# Tuning a minibinder against a Xanthomonadales L-asparaginase

The target was an L-asparaginase from Xanthomonadales, or possibly one domain of it. Its site combined an alanine-rich helical surface with a short stretch of strand and the adjoining loops.

Target sequence: MNATRQAIAKAMDDSAAAWTAGDLDGFMRLYEDAPTTRYINAHGMVTGYAAIRAAYAPRFSAATGKPMGKLRLELIDVQQLGPQHAFVIGRYHLAQPDGSEATGITTLLFHAHDGQWHIVVDHTS

Starting binder, 79 residues: SPLSPEQVQIYKRLKRYLERRLERAARKAGPDSPKAREYRALEQVVEAYFENIIEKGEITEEEAEYLQQLIDYIFALLQ

The predicted pose of the binder on its target:
């Protein structure tokens, strides 16, 4: 009985595929399009969908010249906190063309509208 | 790696330069335009990430790589 887990897993898989394809807007669809959405990492915090998109844009730009690699988002734990909120622990795996791999833990708060789950808080280390 | 006082001043000057350029570009694009929103969003990103390294007085290899990508992106966007 894992409809919420399945919906979140699919949303995460779609976003990872968009990253791999170099599709910034597709990758960003996992984030809630709101001024309060937050992305926190070891180096700072940005607030708002537009700021999060702007933070990622250099990585997706042809001007930087860095290949995207293959992203996989592993779903470790899903705990539904209410009808429209879920707490998620995941691990990103980024396989780079040079054979190296980047990985880390991502802690996510999701919010649902009409069965569509989006990140409202992302803390990734 | 720790930053020298000279390096900190370079980052402070670059931060101010980028913010002023982005602010001017946002004004020229019109306050409600999609481009103005992008420039203001980039201004927040510059503030957050440059201030982090200036405040702590050190920079990691990962941070340096990201900041170079951000700087290059902004210059390409504003030319």
């Amino acid at each position: 009985m894992n409809a919420t887990r399945q919906a979140i897993a699919k949303a995460m898989d779609d976003s990872a595929a968009a990253w791999t394809a170099g599709d910034l807007d597709g990758f960003m669809r996992l984030y809630e399009d709101a001024p309060t959405t937050r992305y926190i990492n070891a180096h700072g915090m940005v607030t708002g969908y537009a700021a999060i998109r702007a933070a990622y844009a250099p990585r997706f730009s042809a001007a930087t010249g860095k290949p995207m690699g293959k992203l996989r988002l592993e779903l470790i734990d899903v705990q539904q906190l209410g009808p429209q909120h879920a707490f998620v622990i995941g691990r990103y795996h980024l396989a780079q063309p040079d054979g190296s791999e980047a990985t880390g833990i991502t802690t996510l708060l999701f919010h649902a509208h009409d069965g569509q789950w989006h990140i409202v808080v992302d803390h990734t280390s | 790696s720790p930053l020298s006082p000279e390096q900190v001043q370079i980052y402070k000057r670059l931060k101010r330069y980028l913010e002023r350029r982005l602010e001017r570009a946002a004004r020229k694009a019109g306050p409600d335009s999609p481009k103005a929103r992008e420039y203001r969003a980039l201004e927040q990103v510059v503030e957050a990430y440059f201030e982090n390294i200036i405040e702590k007085g050190e920079i990691t290899e990962e941070e340096a790589e990201y900041l170079q990508q951000l700087i290059d992106y902004i210059f390409a966007l504003l030319q």

The binder's helix 2 lay along target residues 41–55, while helix 3 reached target H43 and residues 55–66. All structures and binding effects here are computed estimates, unconfirmed by experiment. Each candidate carried binder mutations made on the current lead, initially the starting design.

## 1. Q44E + E65Q

Binder Q44, on helix 2, hydrogen-bonded to the backbone of target T47, and E65, on helix 3, formed a salt bridge with target K66. This candidate was predicted to underperform the current lead by a wide margin. It could not be placed reliably on the target. Glutamate lacks glutamine's amide donor, and glutamine lacks the charge for a salt bridge, so either swap could have been costly.

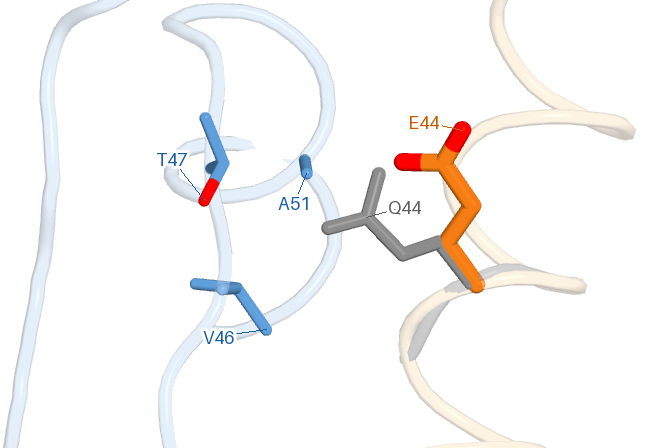
Q44E overlaid on the lead's pose near target V46, T47 and A51, with the old side chain gray, the new one orange and target residues blue. Throughout, dashed lines are the polar contacts of just the one model drawn; the text follows the consensus of the predictions, so the two can differ.

## 2. L42A + A48V

On helix 2, L42 rested against target A54, while A48 only grazed target H43, M45 and V46. The model expected binding to rise, and this became the current lead.

V48 settled against target G44 and V46, whereas A42 nearly let go of A54. Binder A41, Y49 and Y66 gained contacts with target A51, V46 and P58, respectively, although N52 lost its hydrogen bond to the target's H43 backbone. Valine plausibly filled space beside the strand, but the smaller residue at 42 may also have helped.

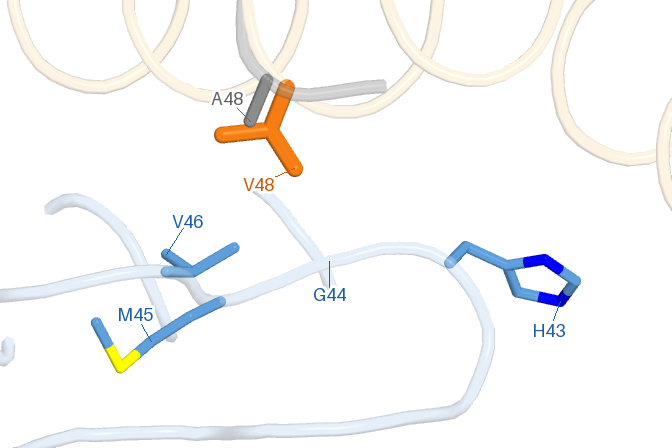
A48V beside target H43, G44, M45 and V46.

## 3. R37E + E63Q

R37, on helix 2, had no lasting contact with the target, while E63, on helix 3, lay against target H43 and hydrogen-bonded to it. With these mutations, the binder was predicted to bind far less avidly.

E37 reached target A50, Q63 kept both interactions with H43, and binder Y49 slipped off target V46. Such small contact changes did not explain so large a drop.

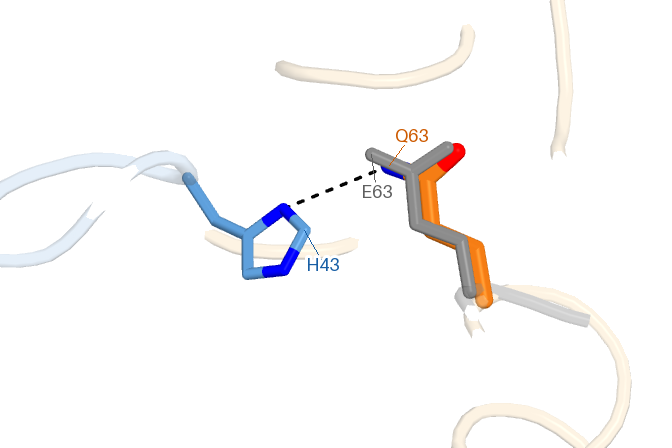
E63Q next to target H43.

## 4. Y66D + Q69M + A76R

All three positions lay on helix 3. Y66 hydrogen-bonded to the backbone of target A55 and touched P58, Q69 lay against target P58 and T64, and A76 made no regular contact. For predicted binding, the combination was beneficial, and it became the current lead.

D66 now hydrogen-bonded to target H43, as binder E63 stopped doing so. M69 lay against target R59 and T64, and R76 reached target A63. Binder A41 and Y49 gave up their recently gained contacts. A carboxylate suits a histidine donor, and methionine suits the aliphatic stem of arginine, but no single mutation could be credited.

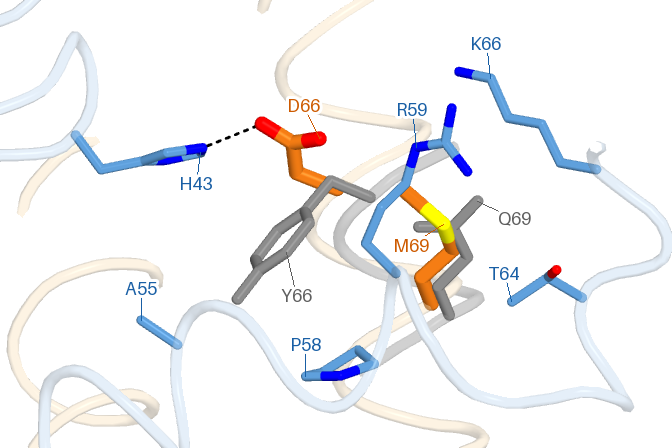
Q69M and Y66D among target H43, A55, P58, R59, T64 and K66.

## 5. V45I + E65K

Binder V45 sat on target A54 and A55, and E65 still paired with target K66. By the model's reckoning, this variant was a weaker binder than the current lead.

I45 added contacts with target V46 and A51, but K65 found no partner and binder L70 lost target P58. Placing lysine near lysine may have been unfavorable, or the larger isoleucine may have shifted the helices.

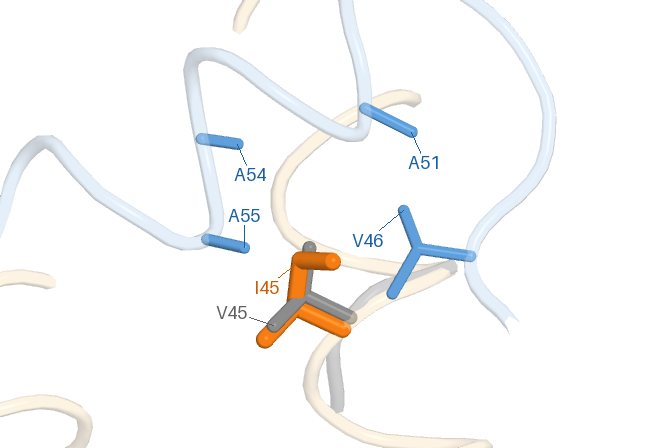
V45I among target V46, A51, A54 and A55.

## 6. Q44W + V48A + E63A

Binder Q44 bonded to the target's T47 backbone and touched A51, V48 covered target G44 and M45, and E63 leaned on target H43. The prediction was for a far poorer binder than the current lead.

W44 kept A51 but lost the hydrogen bond, both alanines made only glancing contact, and the binder's E65 salt bridge disappeared. New contacts from binder V45, Y49 and N52 evidently did not compensate. Losing a polar anchor and close packing together was a plausible cause.

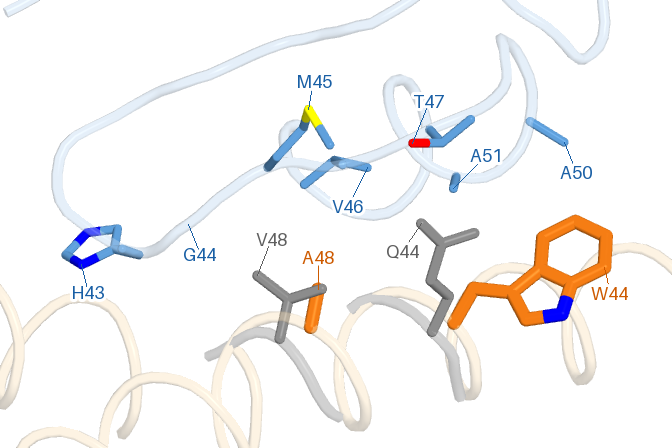
Q44W and V48A along target H43 through T47, A50 and A51.

## 7. V48I + E65Y + D66V

Binder V48 lay over target G44 and M45, E65 paired with target K66, and D66 hydrogen-bonded to target H43. In the computed comparison, this candidate fell far short of the current lead.

No dependable bound arrangement emerged. Neighboring carboxylates had been removed from polar partners, and isoleucine may also have crowded the strand.

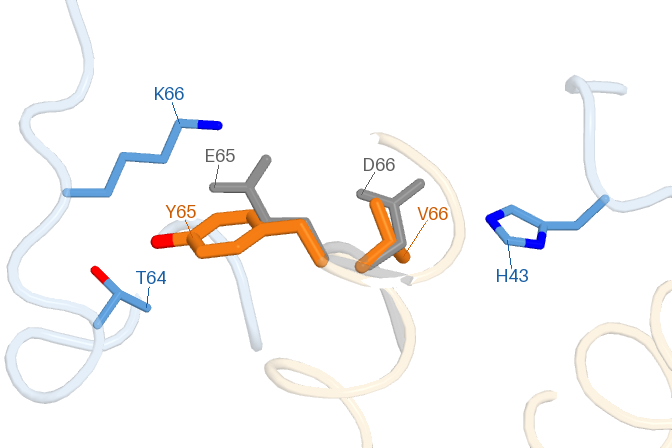
E65Y and D66V overlaid on the lead's pose near target H43, T64 and K66.

## 8. R37E + F75R

Neither R37 on helix 2 nor F75 on helix 3 had a persistent target contact. The model expected binding to strengthen, and the pair was carried forward as the current lead.

E37 touched target A50, while R75 stayed clear of the interface. Binder E65 lost its salt bridge to target K66, so that pairing was apparently dispensable here. The contacts explained little of the gain. R37E had also appeared in candidate 3, suggesting that its effect depended on the accompanying mutations, or that E63Q had driven that loss.

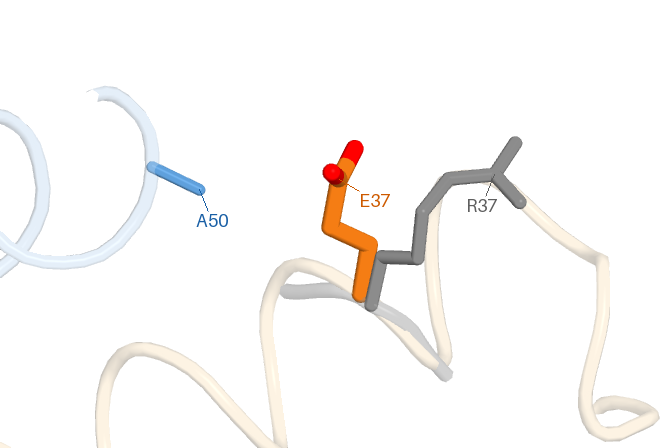
R37E beside target A50.

## 9. E37F + L67A

Binder E37 rested on target A50, and L67, on helix 3, just brushed target H43. With these mutations, the modelled binder may well bind less avidly than the current lead.

Neither new side chain held a target contact. Losing A50 could have mattered, as could removing a leucine that may have supported the binder's own fold.

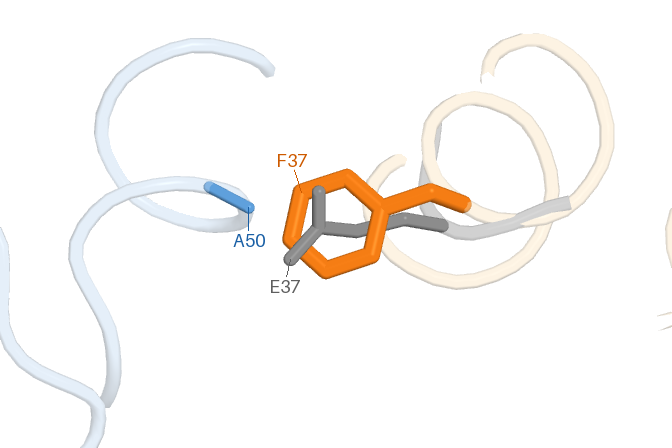
E37F near target A50.

## 10. E37F + V45K + Y73F

Binder E37 touched target A50, V45 sat on target A54 and A55, and Y73, on helix 3, covered target A57 and P58. For predicted binding, this set was strongly detrimental.

The model found no convincing placement. Lysine at 45 was a natural suspect, since an alanine patch offers nothing to balance its charge, but the other mutations could have contributed.

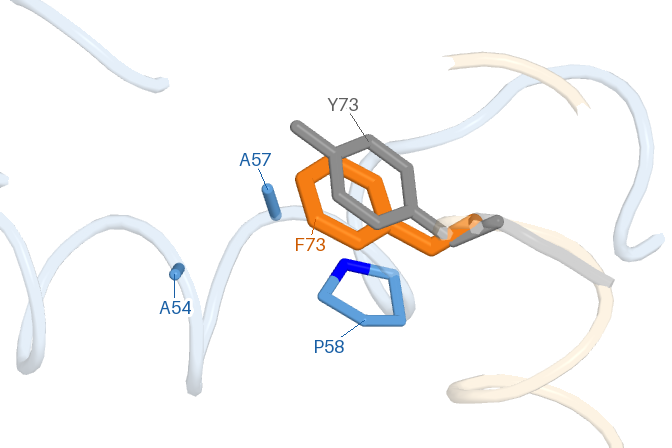
Y73F overlaid on the lead's pose near target A54, A57 and P58.

## 11. A41V + N52D + Y73F

On helix 2, A41 faced target A50 and N52 touched target H43, while Y73 lay over target A57 and P58. By the model's reckoning, this variant was much weaker than the current lead.

Its position on the target was again uncertain. Valine may have crowded A50, and aspartate added another negative charge around H43. The recurrence of Y73F hinted that the hydroxyl mattered, although the lead showed no target hydrogen bond from it.

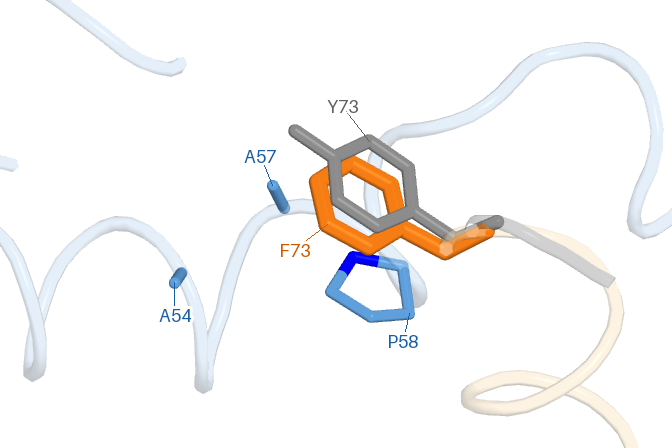
Y73F superimposed on the lead's pose beside target A54, A57 and P58.

## 12. N52I + M69H + Y73M

Binder N52 touched target H43, M69 lay along target R59, and Y73 covered target A57 and P58. The result was likely a far poorer binder, according to the model.

No trustworthy complex was obtained. Methionine lacks the flat ring that suits a proline surface, and histidine may follow an arginine stem less readily than methionine does. The effect of N52I could not be separated from these.

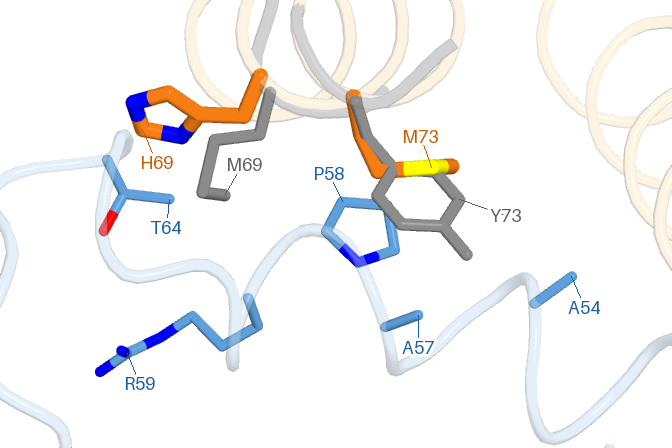
Y73M and M69H overlaid on the lead's pose near target A54, A57, P58, R59 and T64.

## 13. V45Y + V48T + Y49S

Along helix 2, V45 met target A54 and A55, V48 covered target H43 through M45, and Y49 touched target H43 and hydrogen-bonded to N41. This candidate was predicted to underperform the current lead badly.

Y45 took over the bond to target N41 and touched V46 and A55, but left A54. T48 lost target M45, S49 kept only H43, and binder Q44 lost target A51. Rescuing the hydrogen bond apparently could not offset the disturbed nonpolar packing.

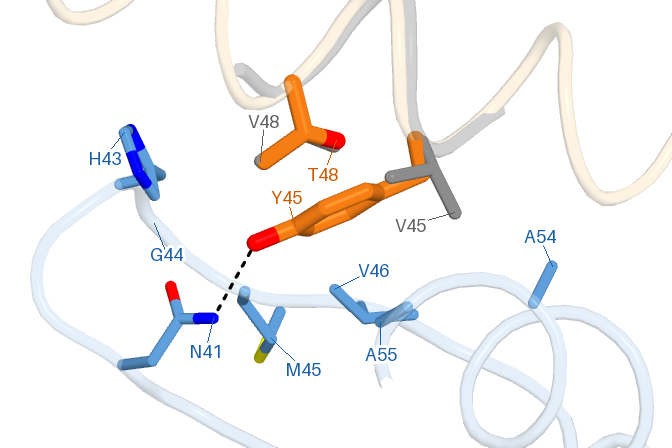
V45Y and V48T among target N41, H43, G44, M45, V46, A54 and A55.

## 14. I10E + K28R + Y49M

I10 and K28 lay on helix 1, out of regular contact with the target, while Y49 bonded to target N41 and touched H43. The model expected binding to hold about level, and the current lead was retained.

E10 and R28 stayed off the interface. M49 kept target H43 without the N41 bond, and binder Q44 and V48 both picked up target V46. That hydrogen bond therefore seemed replaceable, perhaps by nonpolar contact.

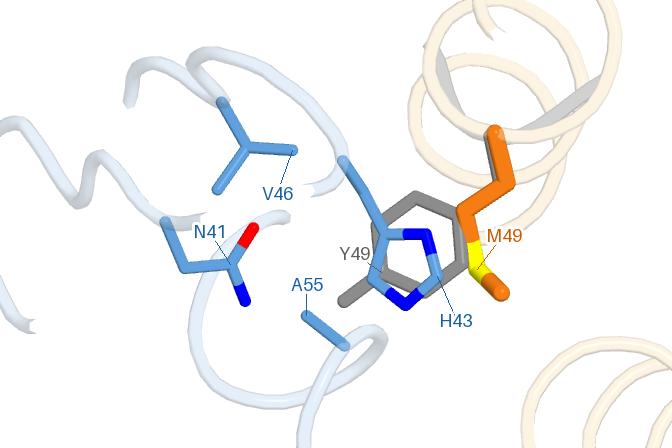
Y49M near target N41, H43, V46 and A55.

## 15. Q44N + D66G

Binder Q44 hydrogen-bonded to the target's T47 backbone and touched A51, while D66 hydrogen-bonded to target H43. With these mutations, predicted binding was far less avid.

The model could not settle on a bound position. Asparagine may have been too short to reach T47, while glycine removed the carboxylate and could have loosened helix 3.

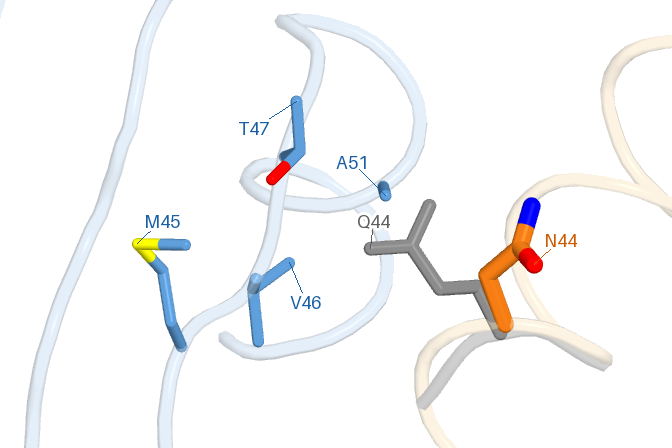
Q44N overlaid on the lead's pose near target M45, V46, T47 and A51.

## 16. A41L + E65D

Binder A41 faced target A50, and E65 by now only skimmed target K66. For computed binding, the pair was severely detrimental.

L41 touched target A50 and A51, D65 had no steady partner, and binder D66 added contact with target H43. However, binder E37 lost A50, and Q44 lost both its T47 bond and A51. The bulkier leucine probably pushed this part of helix 2 away.

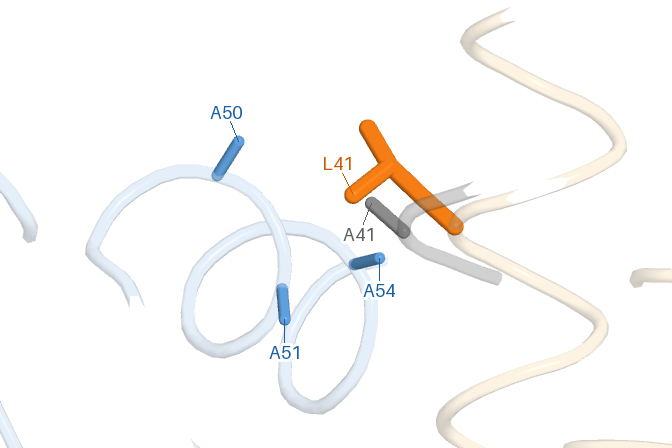
A41L against target A50, A51 and A54.

## What the predictions favor

The best design was candidate 8, carrying R37E + L42A + A48V + Y66D + Q69M + F75R + A76R. It was predicted to bind far better than the starting design, with a confidently modelled interface.

Final binder: SPLSPEQVQIYKRLKRYLERRLERAARKAGPDSPKAEEYRAAEQVVEVYFENIIEKGEITEEEAEDLQMLIDYIRRLLQ

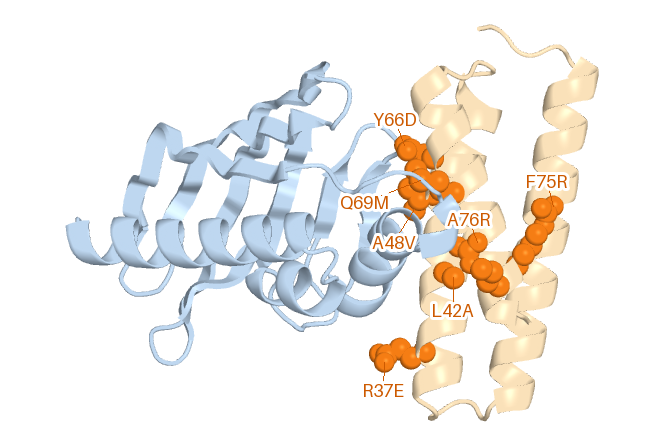
The final complex, with the target pale blue, the binder pale orange and side chains changed from the start as orange spheres.

Because mutations always came in groups, preferences at single positions remain inferences. On helix 2, the predictions favored compact nonpolar residues: A41 against target A50, V45 against A54 and A55, and V48 over H43 through M45. They also favored Q44, whose amide reached the target's T47 backbone, with E37 touching A50. Position 49 accepted tyrosine or methionine against target H43.

On helix 3, the favored design offered target H43 a short carboxylate, D66, with binder E63 and helix 2's N52 alongside. It placed flexible M69 along target R59, nonpolar L70 and aromatic Y73 on P58, and long R76 against A63.

The predictions argued against extra bulk at 41 or 45, charge on the alanine patch at 45, and replacing Q44, D66 or Y73. Every candidate that replaced E63 or E65 also fared worse, although the E65 salt bridge itself was expendable. Overall, the model favored a close fit with well-placed hydrogen bonds over larger side chains that simply touched more of the target.